User: The target is a Dabb family protein from Cytophagales.

Target sequence: MKKNLTLWVVLILTAGFANAQSTTPTRLLRHIVLLTFKEGAPASGIKEVDDSFRNLSVKLKQVKAYETGTVLAEGQSKTITHVYTLGFTSEQDLAGYGASPEHQQHIKIGVSIIERGQAIDYWTTTDPAPSKH

Starting minibinder: EEEELTEEEEERFRRKYDLEIEYIVEHFPDDDEDFKEALYNMLLMIKMMGYGPEYMDLIARFFLEYIKENGKDELIEPVEEVVEEFEEEQ

In silico complex, binder last:
Amino acid sequence: MKKNLTLWVVLILTAGFANAQSTTPTRLLRHIVLLTFKEGAPASGIKEVDDSFRNLSVKLKQVKAYETGTVLAEGQSKTITHVYTLGFTSEQDLAGYGASPEHQQHIKIGVSIIERGQAIDYWTTTDPAPSKH
Amino acid sequence: EEEELTEEEEERFRRKYDLEIEYIVEHFPDDDEDFKEALYNMLLMIKMMGYGPEYMDLIARFFLEYIKENGKDELIEPVEEVVEEFEEEQ
Repeated sequence: MKKNLTLWVVLILTAGFANAQSTTPTRLLRHIVLLTFKEGAPASGIKEVDDSFRNLSVKLKQVKAYETGTVLAEGQSKTITHVYTLGFTSEQDLAGYGASPEHQQHIKIGVSIIERGQAIDYWTTTDPAPSKH
Repeated sequence: EEEELTEEEEERFRRKYDLEIEYIVEHFPDDDEDFKEALYNMLLMIKMMGYGPEYMDLIARFFLEYIKENGKDELIEPVEEVVEEFEEEQ
């Protein structure tokens, strides 16, 4: 006698499921660039670097998040440091960004006025945000 | 003068750049000049990020390792030429 081989078709009946807005954090690969400009760097040159980063963030679809700012002054420092924070969804996308022809043109723009740079890469945490209101 | 990297320092640096190295070797056009320009610009960027000359040598070694492991031996001489050019211009 053949055994009852019941094939269950999984019917996904989601009746009553509201369209909940997902608050699950999306993991991002953050690429943070700190650029310290030489003392006396012209404001127009610094703006050109800022504009170039913004242009990359718009042109390259790999860039999923972008923000920028100026590091708050510390003591009597005479140099300006800007922070450029980019987000990617994979390491391959970050590598493609770094190697892209657009990025190659970008790195030339600030060469004469940049004293030093630093880049920091990390994956964001998946811990849930506090729900306190 | 500090001229040697620990194995840990080398592996962190490899992990940071290995995918970009792979991308440059695999996706730049067949023209040796475009490959050499991409490599030169990568060296320039790494120098601007504060890495010393020992890291320039390390990048060159990583390129040659990937190239040899993946049967791209026609790129060996281009890598050596770019590194020499970069060192002369710095």

Reply: All structures and outcomes here come from computation, not from experiments.

User: What does K16→G do? In the binder's first helix, K16 forms a salt bridge with target D121.

Reply: It is predicted to be very harmful, and the mutant has no reliable docked structure. Glycine removes the charge pair and tends to loosen helices, so either effect could be responsible.

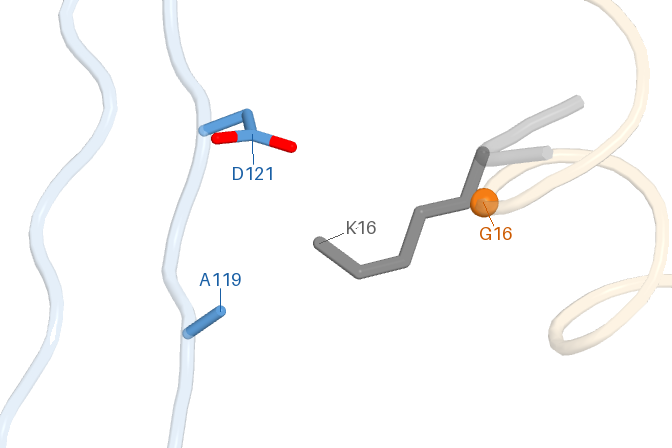
K16→G near target A119 and D121, with the old side chain gray, the new one orange and target residues blue. Each close-up shows one of several predicted models, with close polar atoms joined by dashes; the text follows the consensus of the predictions, so the two can differ.

User: How about A38→L in the second helix? The alanine only grazes target Q104.

Reply: This mutation is predicted to be severely harmful, leaving the binder's placement uncertain. There is probably too little room for leucine here.

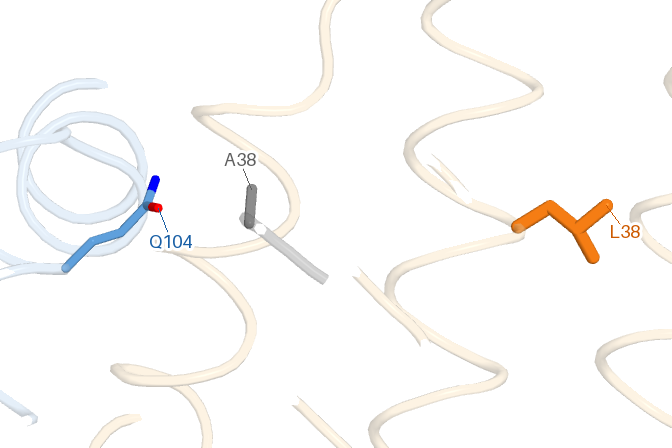
A38→L beside target Q104, with the mutant overlaid on the earlier design's pose.

User: Y23, in the first helix, rests against target G96 and A99. What happens with Y23→D?

Reply: The change is predicted to be harmful. Aspartate loses G96 and hardly reaches A99. Those small residues leave an exposed patch of target helix that a short, charged side chain probably covers poorly.

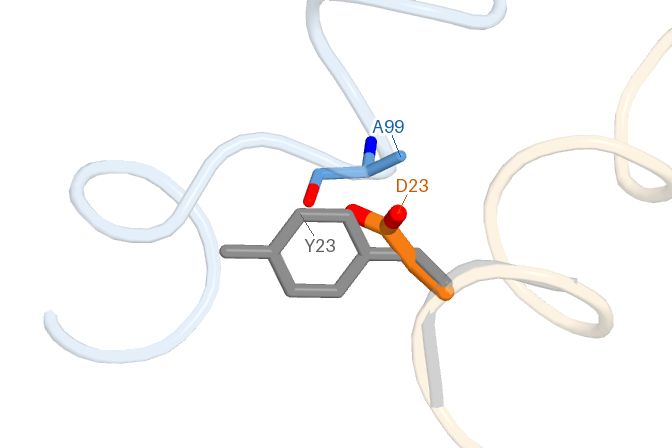
Y23→D near target A99, with the old binder overlaid on the new pose.

User: And N41→V? This second-helix asparagine hydrogen-bonds to target Q104 and lies against I107.

Reply: That is predicted to be helpful, so the mutant becomes the working design. Valine gives up the hydrogen bond but contacts both residues. A compact nonpolar group likely suits I107 and the hydrocarbon portion of Q104 better than an amide does.

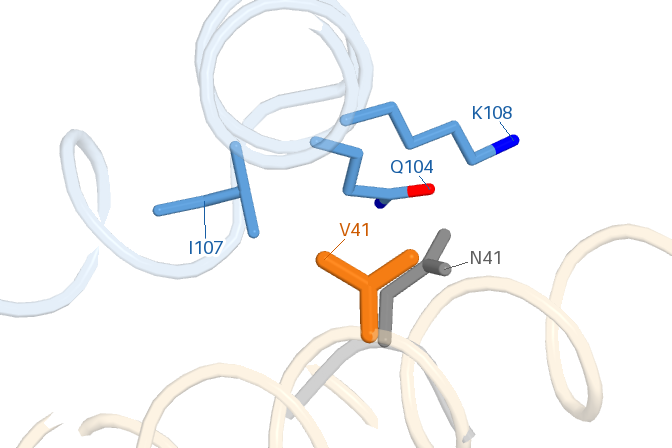
N41→V with target Q104, I107 and K108.

User: E22, in the first helix, has no lasting contact with the target. What about E22→Q?

Reply: It is predicted to be helpful and joins V41 in the working design. Q22 also stays clear of the target. Elsewhere, binder K16 gains a hydrogen bond to the backbone of target A119, while binder L19 loses target Q92. Any benefit seems indirect, perhaps from removing a charge on a very acidic binder.

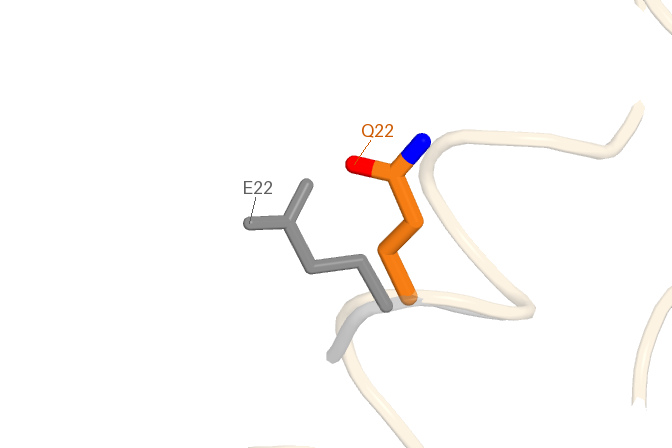
E22→Q, with no target residue close enough to be drawn.

User: Take L19→I/Y23→R/L44→V/M45→L. In the first helix, L19 touches target E91 and Y23 covers G96 and A99. In the second, L44 meets target V111 and M45 meets I107.

Reply: Together they are predicted to be very harmful. I19 shifts to target A95, R23 keeps only A99, V44 scarcely reaches V111, and L45 touches H103 and I107. Binder E20 also loses target G98, and binder I24 loses A99. Thinner packing along both helices may explain it, but no single mutation can be blamed.

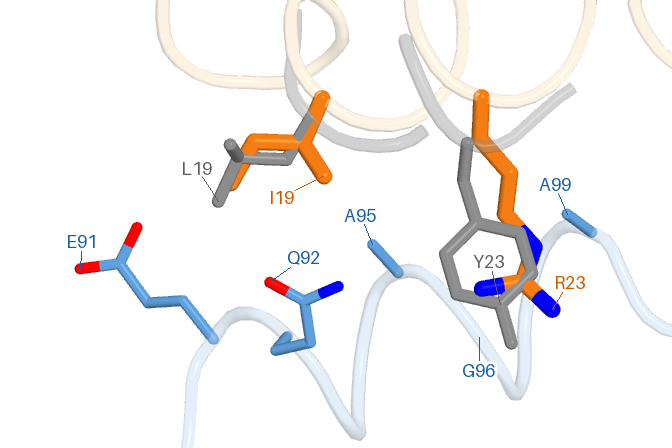
L19→I and Y23→R with target E91, Q92, A95, G96 and A99.

User: What of L19→F/F28→D/E37→K/M49→L? L19 contacts target E91, and loop residue F28 contacts A99. In the second helix, E37 pairs with target K108, and M49 lies on G117 and Q118.

Reply: This set is predicted to be highly harmful, with no dependable model of the complex. Replacing a salt bridge with two facing lysines is one plausible cause, though the other mutations may contribute.

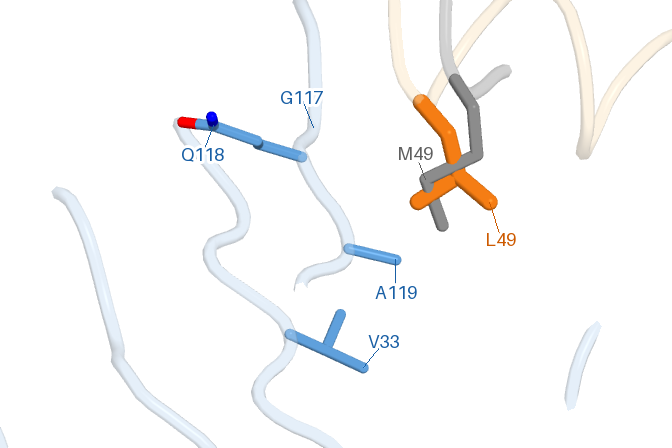
M49→L with target V33, G117, Q118 and A119.

User: M45 sits against target I107. How does M45→E fare?

Reply: It is predicted to be harmless, with no real gain, so the working design keeps methionine. E45 still touches I107, presumably through its hydrocarbon stem while the charge stays exposed. Binder K16 loses its hydrogen bond to target A119 at no apparent cost.

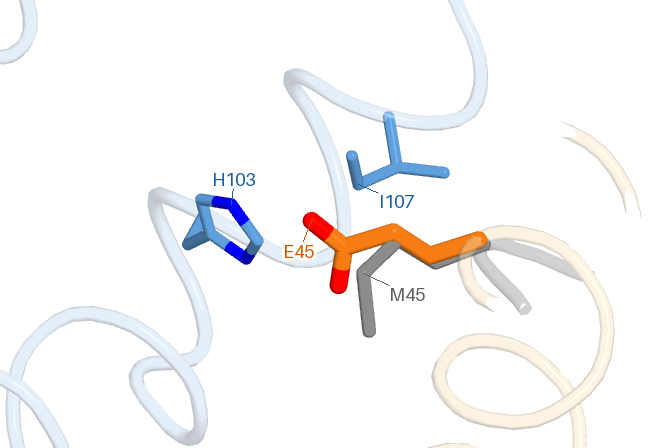
M45→E with target H103 and I107.

User: And M49→L alone, where methionine lies on the target strand at G117 and Q118?

Reply: By itself it is predicted to be harmless, and it is not carried forward. Leucine keeps both contacts and adds target A119. Either nonpolar side chain seems adequate, so this swap is unlikely to explain the earlier result with four mutations.

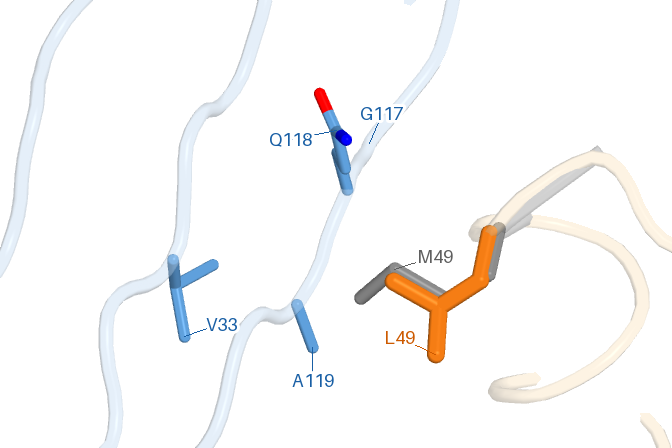
M49→L with target V33, G117, Q118 and A119.

User: What about A38→V, at the alanine that brushes target Q104?

Reply: Valine is predicted to be strongly harmful. It makes fuller contact with Q104, but binder E20 loses target A99. Given the leucine result, extra bulk here probably props the binder away from the target. Gaining a contact need not improve a design.

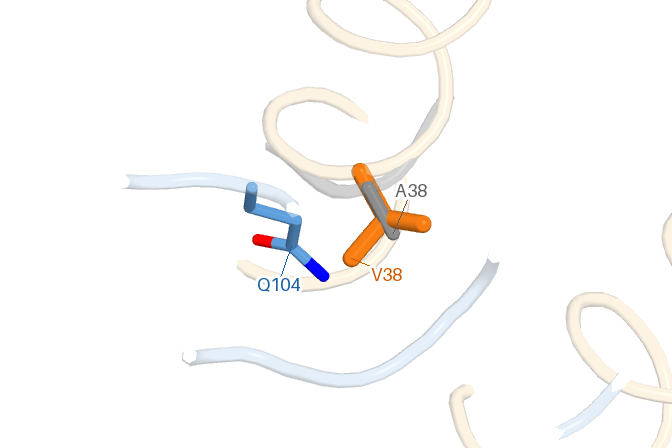
A38→V beside target Q104.

User: Consider L19→N/E20→G/F28→Q/A38→G. L19 touches target E91, E20 spans A95, G98 and A99, F28 meets A99, and A38 skims Q104.

Reply: The combination is predicted to be very harmful, and no docking arrangement is trustworthy. Two nonpolar side chains turn polar and each interface helix acquires a glycine. Both packing and helix stability may suffer, but their shares cannot be separated.

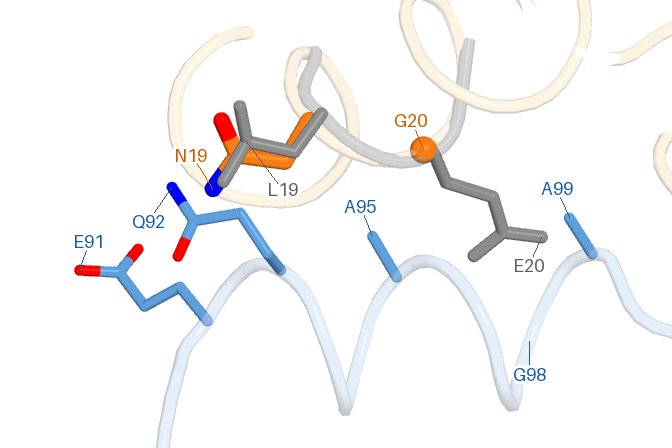
L19→N and E20→G near target E91, Q92, A95, G98 and A99, with the mutant overlaid on the earlier design's pose.

User: M48, in the second helix, touches target I107 and I114, and its backbone hydrogen-bonds to that of G117. What does M48→H do?

Reply: Histidine is predicted to be very harmful. It retains the backbone bond and the I114 contact but loses I107. A rigid, polar ring likely fits poorly among these nonpolar target side chains.

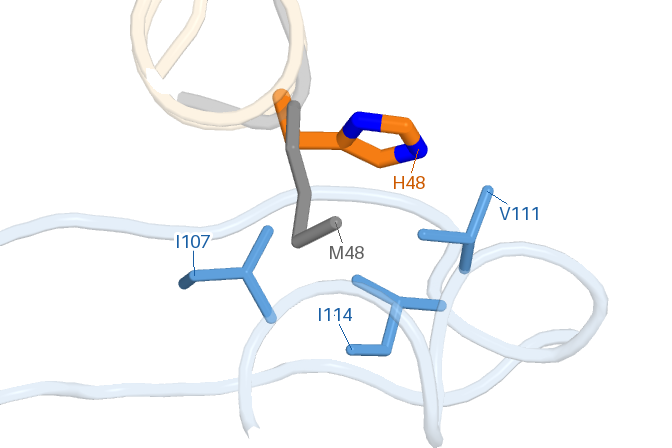
M48→H with target I107, V111 and I114.

User: In the working design, first-helix R15 forms a salt bridge with target E91. How about R15→F?

Reply: The mutation is predicted to be severely harmful. Phenylalanine makes no persistent target contact, and binder E20 loses target A99. The charge pair probably helps hold this helix in position.

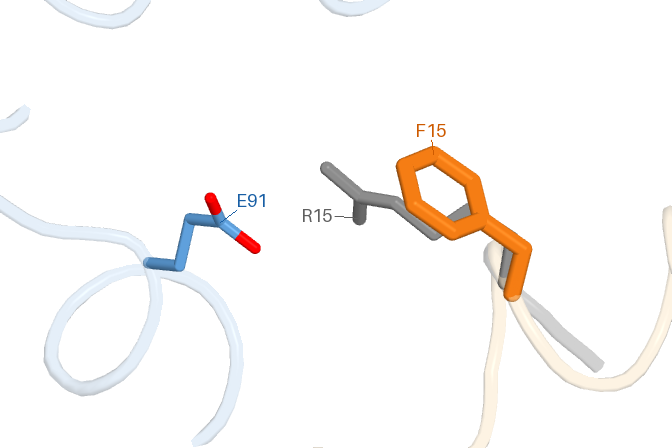
R15→F near target E91.

User: What if Y23, which covers target G96 and A99, is changed by Y23→M?

Reply: That is predicted to be harmless, and tyrosine stays. Methionine lies along target Q92, A95 and G96. Binder V41 gains target K108, while binder L44 loses V111 and K16 loses its bond to A119. Unlike aspartate, methionine seems long and nonpolar enough to cover this helix, so a ring appears optional.

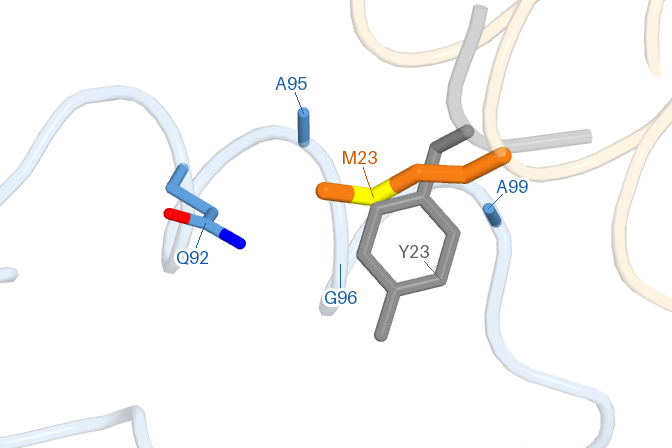
Y23→M with target Q92, A95, G96 and A99.

User: How does E20→R/M45→E/M48→I do? E20 touches target A95, G98 and A99, and M45 touches I107. M48 contacts I107 and I114 and bonds to the G117 backbone.

Reply: The trio is predicted to be helpful, and all three enter the working design. R20 contacts target G98 and A99, and E45 keeps I107. I48 keeps the backbone bond but loses both isoleucines. Binder L44 picks up I107, and K16 loses its bond to A119.

These contacts do not readily explain the gain. M45→E was neutral alone, which points toward the other two or the combination. Since I48 also lacks the I107 contact, histidine's problem more likely lay in its polarity or shape.

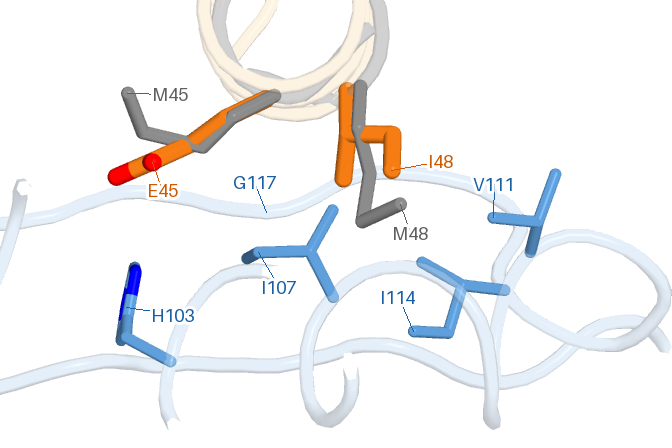
M48→I and M45→E with target H103, I107, V111, I114 and G117.

User: H27 ends the first helix and has no stable target contact. What happens with H27→F?

Reply: The swap is predicted to be harmless and is not adopted. Phenylalanine reaches target P101, while binder Y23 trades target A99 for A95. The added contact may be too peripheral to matter.

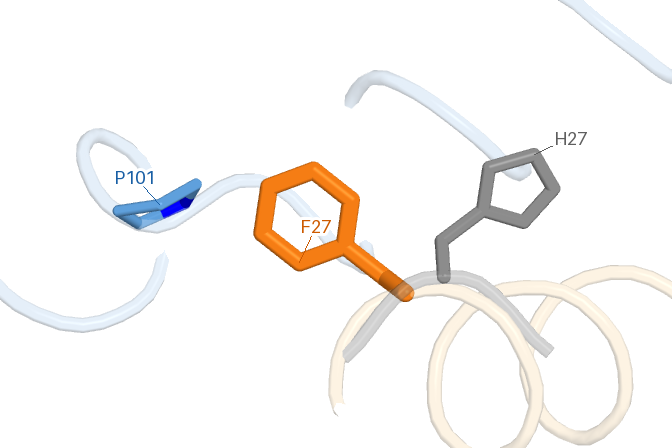
H27→F near target P101.

User: And F28→Y/F62→I/L64→I/E85→K? F28 now only brushes target A99 and Q104. F62 and L64 in the third helix, and E85 in the fourth, make no regular target contact.

Reply: This mutant is predicted to be helpful and becomes the working design. Y28 hydrogen-bonds to target Q104 and the backbone of A99, while the other three remain off the interface. Binder K16 regains its bond to A119, and L44 loses I107. The tyrosine hydroxyl is a plausible source of the gain, but Y28 is never tested alone.

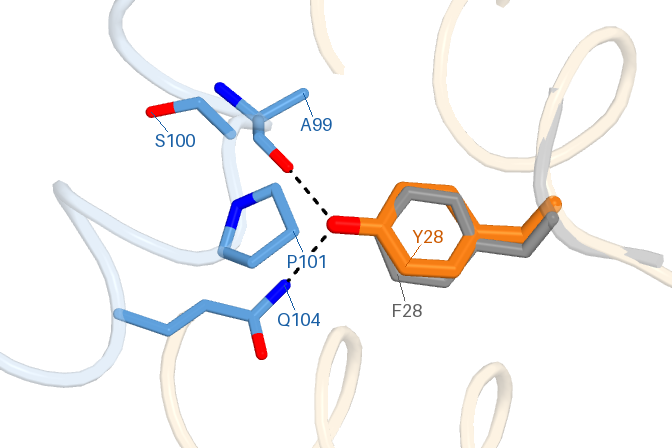
F28→Y with target A99, S100, P101 and Q104.

User: What about I21→V/Y23→K/M49→L? First-helix I21 has no consistent target contact, Y23 rests on target G96 and A99, and M49 lies on G117 and Q118.

Reply: These are predicted to be harmless, leaving the working design unchanged. V21 stays off the target. K23 hydrogen-bonds to target Q92 and runs along Q92, A95 and G96. L49 again adds A119, and binder L19 gains Q92 and A95. Lysine's long stem may cover the helix much as methionine does, though the extra contacts bring no net benefit.

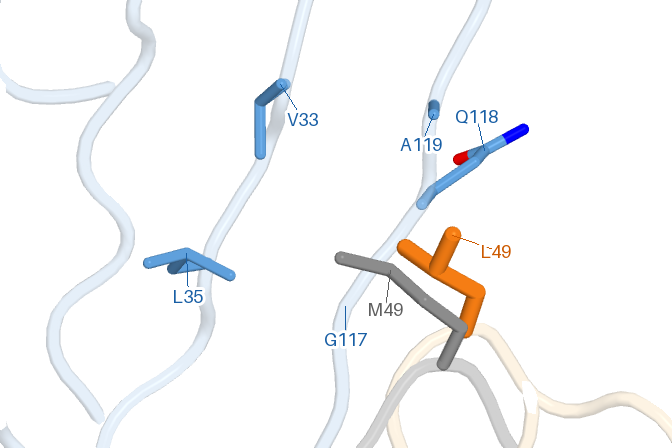
M49→L with target V33, L35, G117, Q118 and A119.

User: Which design comes out best, and what does this target want from a binder?

Reply: The best carries E20→R/E22→Q/F28→Y/N41→V/M45→E/M48→I/F62→I/L64→I/E85→K. It is predicted to be far better than the start, with a confidently modelled interface.

Its sequence is: EEEELTEEEEERFRRKYDLRIQYIVEHYPDDDEDFKEALYVMLLEIKIMGYGPEYMDLIARIFIEYIKENGKDELIEPVEEVVEKFEEEQ

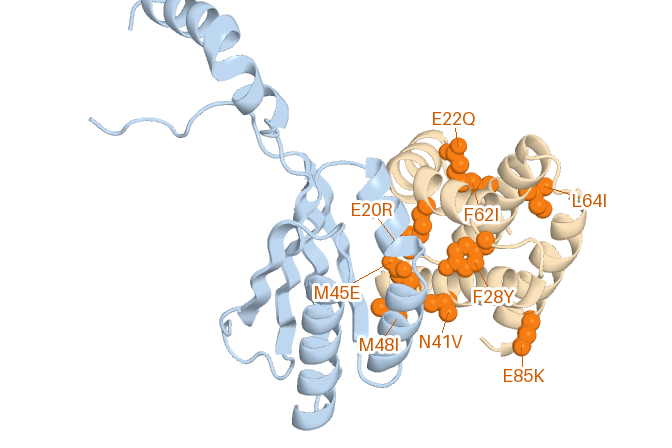
The whole final complex, with the target pale blue, the binder pale orange and side chains that differ from the start as orange spheres.

The predictions favor two binder helices that cover the target's helical surface and reach its neighboring strand. On the first helix, they favor positive residues at 15 and 16, facing target E91 and D121. Binder L19, R20, Y23 and I24 cover the target from E91 to A99. Position 23 appears to need a large or long side chain: tyrosine and methionine both serve, as does lysine in one combination. In the loop, Y28 offers hydrogen bonds to target A99 and Q104.

On the second helix, the favored design keeps E37 opposite target K108, a small alanine at 38, and a compact nonpolar valine at 41 against Q104, I107 and K108. Position 45 accepts methionine or glutamate beside target I107. Position 48 suits a nonpolar residue, with I48 touching target V111 and bonding to the G117 backbone. Methionine or leucine at 49 covers the strand.

The predictions argue against removing the positive charge at 15 or 16, adding bulk at 38, or placing aspartate at 23 or histidine at 48. Reversing the charge at 37 and adding glycines at 20 or 38 also look risky, although that evidence comes only from combined mutations.